# Nanobody variants against a Glaciecola Fis family transcriptional regulator

The site on this Fis family transcriptional regulator from Glaciecola posed a mixed chemical problem. Acidic side chains lay alongside nonpolar helix surfaces and an exposed strand, so a binder had to cover hydrophobic groups without leaving charges or backbone groups buried and unpaired. All structures and effects on binding described here were computed, not measured.

Target sequence, possibly a single domain of the protein: MNKTVKKLESNLVRALTVACEQAKLEVSGFEWLTHTAEYSNFPKSLLIRCIFDDDASLHKAKDSAHDLTIIRCIHKALLNAGILLQNPKKHVLFDTEQACEREHEGNWKKRIQTRH

Starting nanobody: QVQLVESGGGLVQPGGSLRLSCAASGFFSVFSRLNWVRQPPGKGLEWVSDISGTIGKKTYADSVEGRFTIIRDNDKKMVYLQMTSLKTEDTAVYYCARGAGALGGGISHIGLDYEGQGTQVTVSS

Residues were numbered sequentially along each chain, not by an antibody scheme. Each step mutated the incumbent, the best nanobody up to that point, and was compared with it.

Step 1. F31E replaced a CDR1 phenylalanine that lay against target Asp54 and Gln98. The result was a predicted loss, and the starting design remained the incumbent. The variant could not be placed reliably on the target. Removing the ring and bringing a carboxylate near target Asp54 may both have contributed.

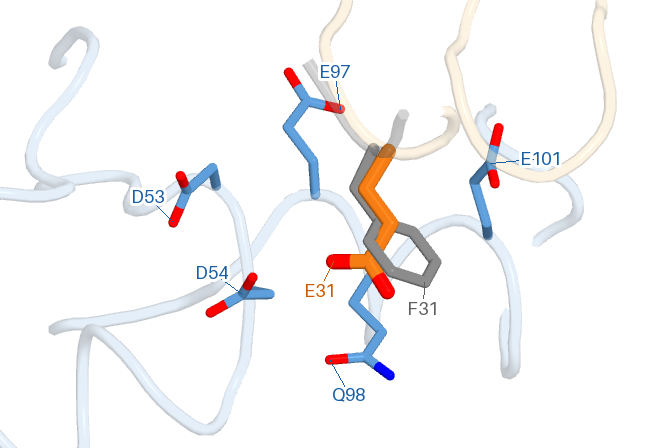
F31E near target Asp53, Asp54 and Gln98, with the variant laid onto the earlier pose, the old side chain gray, the new one orange and target residues blue. Each close-up shows one of several predicted models, with close polar atoms joined by dashes; the text follows the consensus of the predictions, so the two can differ.

Step 2. I110V shortened a residue in the binder's long C-terminal loop that contacted target Val13, Leu16, Cys20 and Leu33 and paired with the Leu33 backbone. The prediction was essentially unchanged, and Ile110 stayed. Valine kept the backbone hydrogen bond and met target Thr17, Cys20 and Leu33. Binder Ile107 and Ser108 gained contacts, while binder Arg98 lost its salt bridge to target Glu31, so these adjustments may have balanced out.

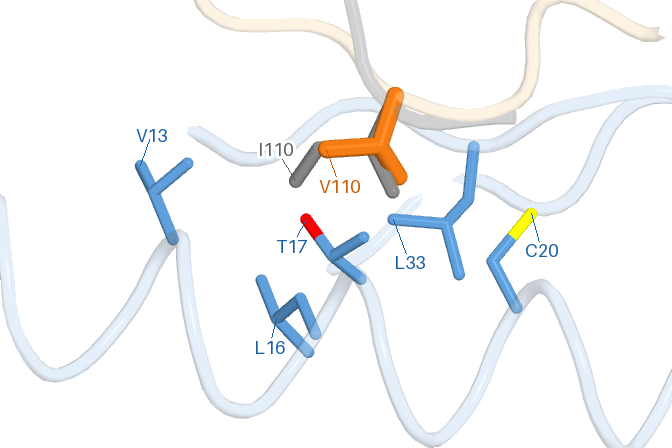
I110V with target Val13, Leu16, Thr17, Cys20 and Leu33.

Step 3. F31M put a flexible nonpolar chain in place of the ring beside target Asp54 and Gln98. The variant came out behind in the prediction and was dropped. No dependable binding geometry emerged. Because methionine is uncharged, the result suggested that the ring's shape mattered and that hydrophobicity alone was insufficient.

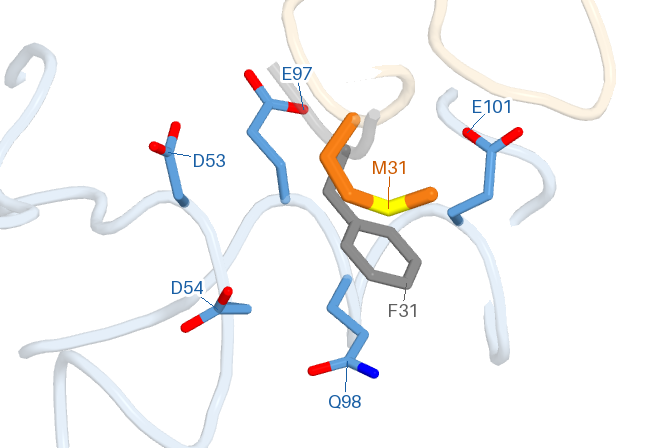
F31M near target Asp53, Asp54, Glu97 and Gln98.

Step 4. G53Y changed a CDR2 glycine whose backbone hydrogen-bonded to target Glu101, and L112D changed a leucine that grazed target Lys24. The modelled interaction became much weaker, and neither mutation was kept. The binder's placement was uncertain. Tyrosine may have crowded the CDR2 turn, but its effect could not be separated from that of the aspartate.

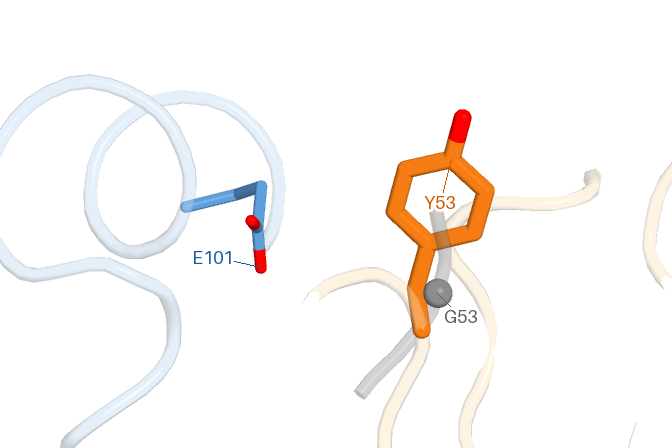
G53Y beside target Glu101.

Step 5. H109S altered a histidine next to binder Ile110 that had no consistent contact with the target. A predicted gain made this variant the incumbent. Ser109 rested against target Trp32, the backbone of binder Ser108 hydrogen-bonded to target Thr34, and binder Asp113 formed a salt bridge with target Lys24. The smaller side chain probably let this segment settle along the target strand.

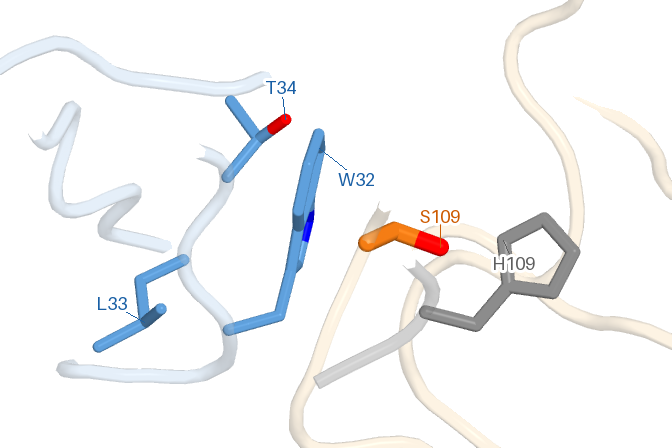
H109S with target Trp32, Leu33 and Thr34.

Step 6. F31R introduced a positive charge where phenylalanine met target Asp54 and Gln98. The modelled interaction weakened, so Phe31 was retained. Arginine contacted target Asp53, Asp54 and Gln98 and formed a salt bridge with Asp54, but binder Ser29, Arg98 and Asp113 lost contacts. With acidic, neutral and basic replacements all behind, the rigid ring appeared to fit better than a flexible chain.

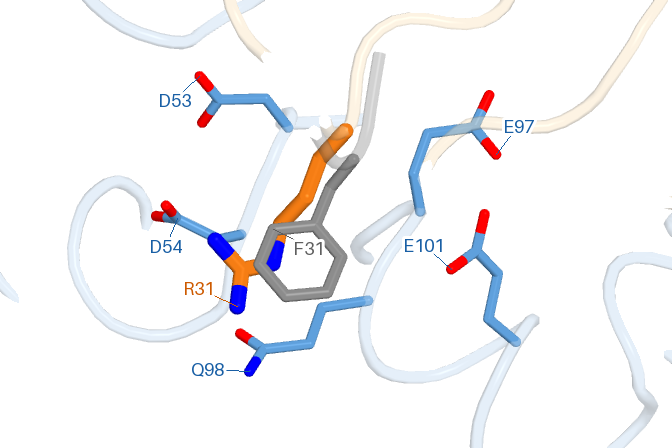
F31R near target Asp53, Asp54 and Gln98.

Step 7. S29F enlarged a CDR1 serine touching target Asp53, and S108Y enlarged a serine hydrogen-bonded to target Thr34 and His35. The pair produced a large predicted loss and was discarded. The model gave no trustworthy arrangement of the complex. Either ring could have been too bulky, and neither was tested alone.

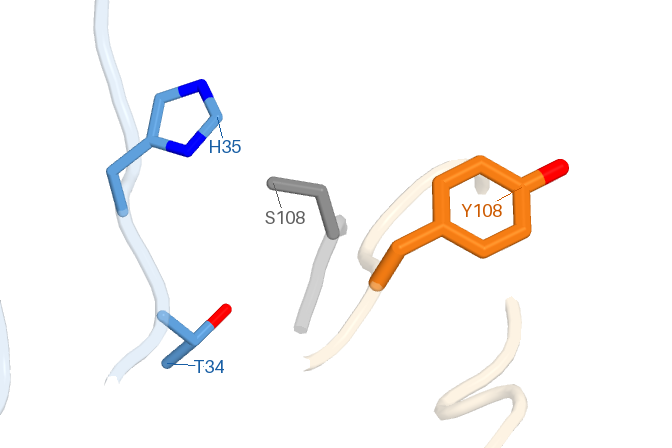
S108Y beside target Thr34 and His35.

Step 8. R33N removed a CDR1 arginine that formed a salt bridge with target Glu97 and hydrogen-bonded to the backbone of target Gly106. The variant fell far behind in the prediction, and Arg33 stayed. Its contacts could not be assigned reliably, but the short, neutral asparagine presumably lacked the reach and charge to serve both partners.

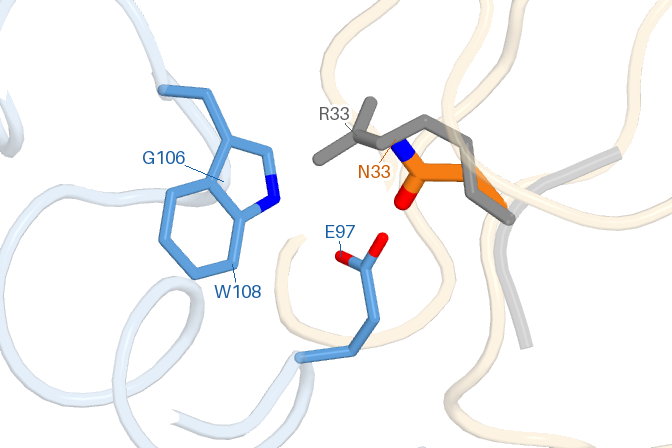
R33N laid onto the earlier pose, with target Glu97, Gly106 and Trp108.

Step 9. G104E added an acidic side chain at a glycine in the long loop that only brushed target Lys109. The variant came out ahead in the prediction and became the incumbent. Glu104 made only marginal contact with target Asn107 and Lys109, which did not explain the gain. An indirect effect was possible, since binder Ser29 gained a hydrogen bond to target Asp54 and binder Ser108 bonded further to target Thr34 and His35. Binder Arg98, however, no longer lay against target Glu31.

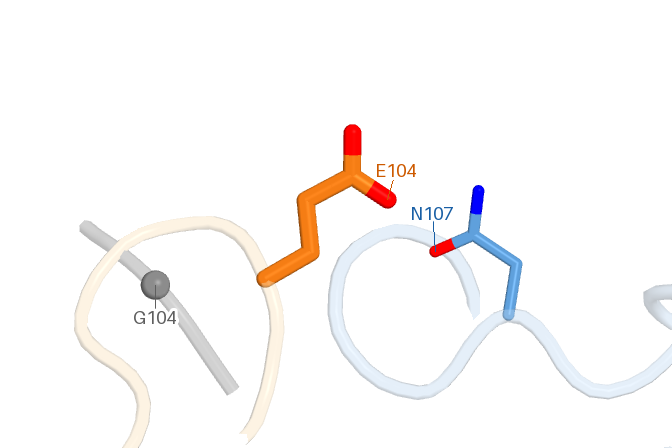
G104E near target Asn107.

Step 10. S52R lengthened a CDR2 serine in slight contact with target Glu101. A large predicted loss followed, leaving the incumbent in place. Arginine merely skimmed target Gly106 and formed no salt bridge. Binder Gly53 lost its hydrogen bond to Glu101, and binder Ile55 lost its packing against target Glu101 and Glu105, suggesting that the added bulk displaced the loop.

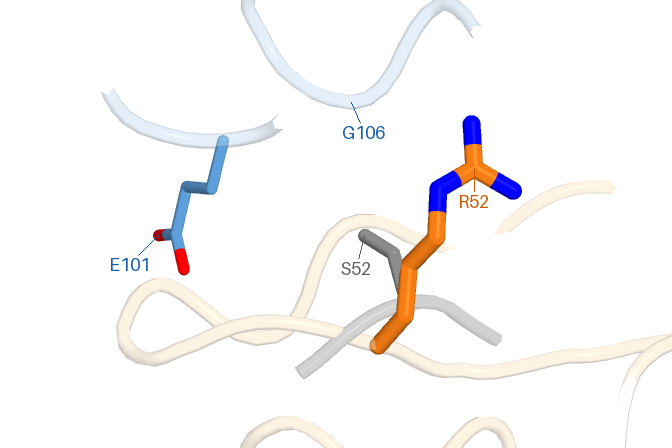
S52R with target Glu101 and Gly106.

Step 11. G99F placed a ring at the base of the long loop, where glycine had lightly touched target Trp32. The modelled interaction was far weaker, and Gly99 was kept. The variant had no well-defined position on the target. There may have been no room for the ring, or the loop may have needed glycine's backbone freedom.

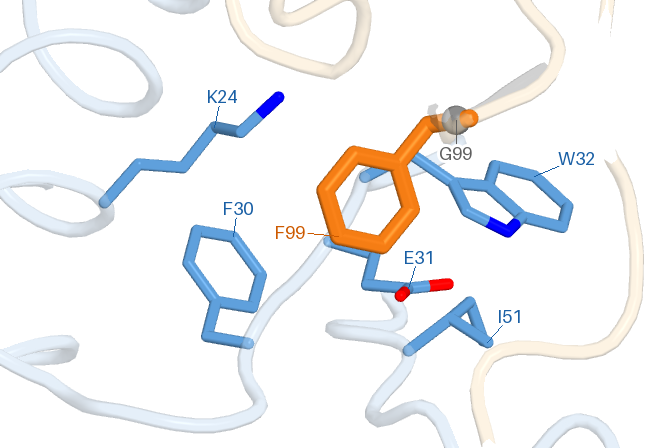
G99F laid onto the earlier pose, near target Lys24, Phe30, Glu31 and Trp32.

Step 12. I55T made a CDR2 residue lying against target Glu101 and Glu105 smaller and more polar. This variant came out far behind in the prediction and was set aside. Threonine held no persistent contact, and binder Ser29, Thr54 and Ser108 lost hydrogen bonds. Isoleucine probably steadied the loop by covering the nonpolar stems of the glutamates.

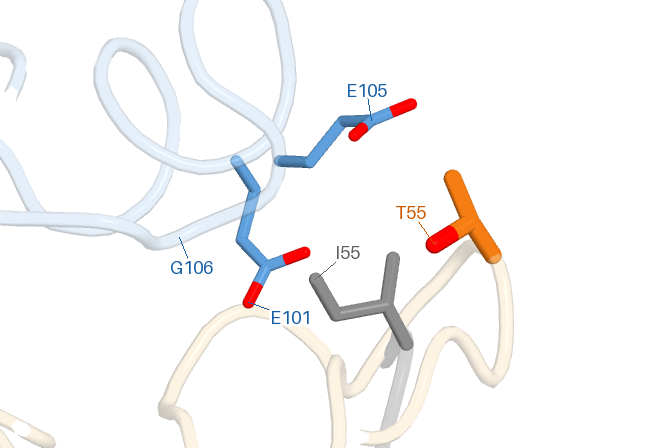
I55T with target Glu101, Glu105 and Gly106.

Step 13. S32K replaced a CDR1 serine hydrogen-bonded to target Glu31, and S108Q replaced the serine bonded to target Thr34 and His35. The modelled interaction grew stronger, and both mutations entered the incumbent. Lys32 formed salt bridges with target Glu31 and Asp53. Gln108 kept the backbone bond to Thr34 and reached target Val13, but gave up serine's other hydrogen bonds. Charge pairing was a plausible cause, although this step alone could not apportion the gain.

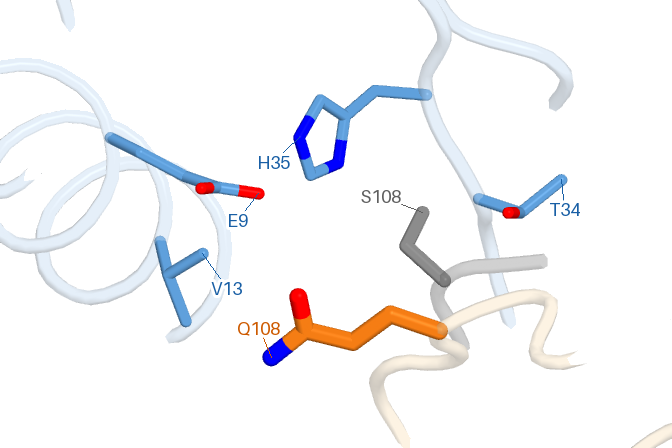
S108Q with target Glu9, Val13, Thr34 and His35.

Step 14. Q108S restored serine where glutamine touched target Val13 and bonded through its backbone to target Thr34. The prediction stayed about level, and the incumbent kept Gln108. Serine preserved the backbone bond and recovered hydrogen bonds to target His35. Because this variant differed from the step 9 design only by S32K, it pointed to the lysine as the source of the preceding gain.

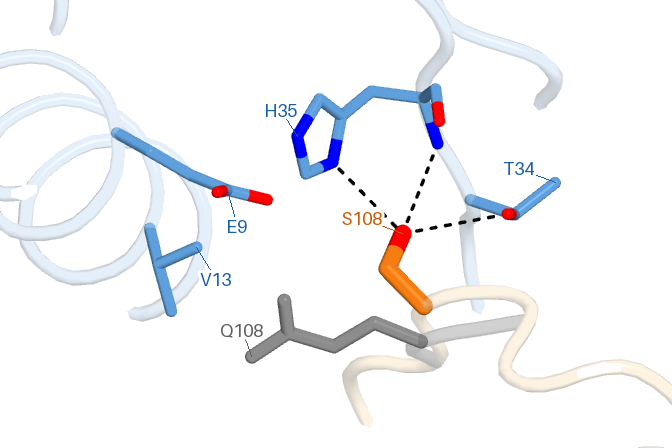
Q108S with target Glu9, Val13, Thr34 and His35.

Step 15. I55T was applied to the Lys32-containing incumbent, in which isoleucine contacted target Glu101 and Glu105 and also bonded to Glu101 through its backbone. The predicted loss was again large, and Ile55 remained. Threonine touched only Glu105, while binder Ser29 and Lys32 lost contacts around target Asp53 and Asp54. A new contact between binder Ile107 and target Thr34 apparently could not offset the loss of isoleucine's nonpolar bulk.

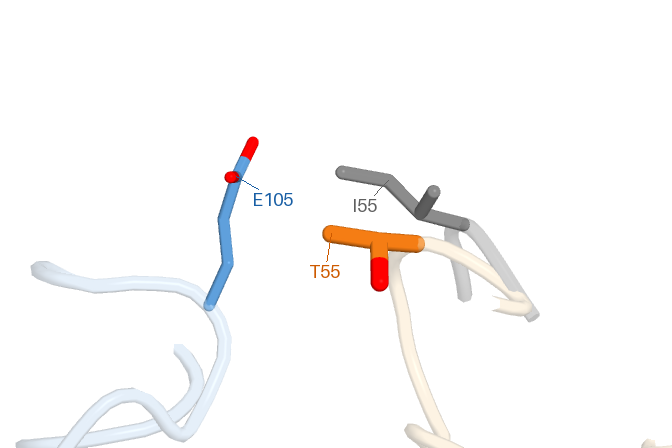
I55T beside target Glu105, with the old binder laid onto the new pose.

Step 16. Q108T substituted a short, branched residue for the glutamine contacting target Val13 and Thr34. The modelled interaction showed little change, and Gln108 was retained. Threonine lay against target His35 and kept the backbone bond to Thr34. That bond, shared by serine, glutamine and threonine, probably explained why they were interchangeable.

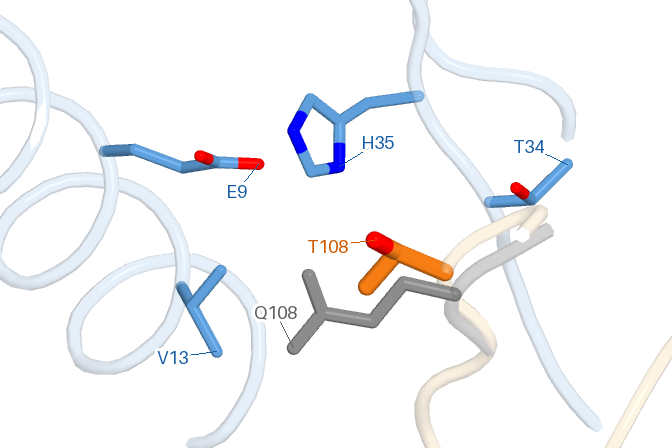
Q108T with target Glu9, Val13, Thr34 and His35.

The best design was the incumbent from step 13, carrying S32K, G104E, S108Q and H109S. It came out far ahead of the start in the prediction, and its interface was modelled with confidence.

Final nanobody: QVQLVESGGGLVQPGGSLRLSCAASGFFSVFKRLNWVRQPPGKGLEWVSDISGTIGKKTYADSVEGRFTIIRDNDKKMVYLQMTSLKTEDTAVYYCARGAGALEGGIQSIGLDYEGQGTQVTVSS

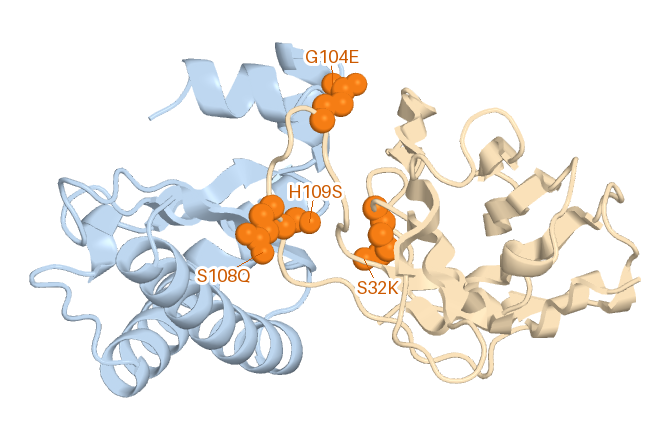
The final complex, with the target pale blue, the binder pale orange and side chains that differ from the start shown as orange spheres.

The predictions favored a binder that met the target's acidic patch with precisely placed positive charges: Lys32 toward target Glu31 and Asp53, and Arg33 toward target Glu97. Nearby, they preferred an aromatic ring at binder position 31, nonpolar bulk at 55, and a compact CDR2 turn offering backbone hydrogen bonds to target Glu101. Along the target strand, they favored a small residue at binder position 109 and accepted isoleucine or valine at 110 and serine, threonine or glutamine at 108. Glutamate was preferred to glycine at 104 for unclear reasons. Binder Ala100 and Leu103 covered target Trp32, and binder Asp113 paired with target Lys24, although these positions were not varied.

The predictions disfavored shortening binder Arg33 to asparagine or Ile55 to threonine, adding bulk at positions 52 or 99, and the paired mutations G53Y with L112D and S29F with S108Y. Proximity to acidic residues was not enough to make a positive charge useful, since arginine at 31 or 52 cost neighbouring contacts and came out behind.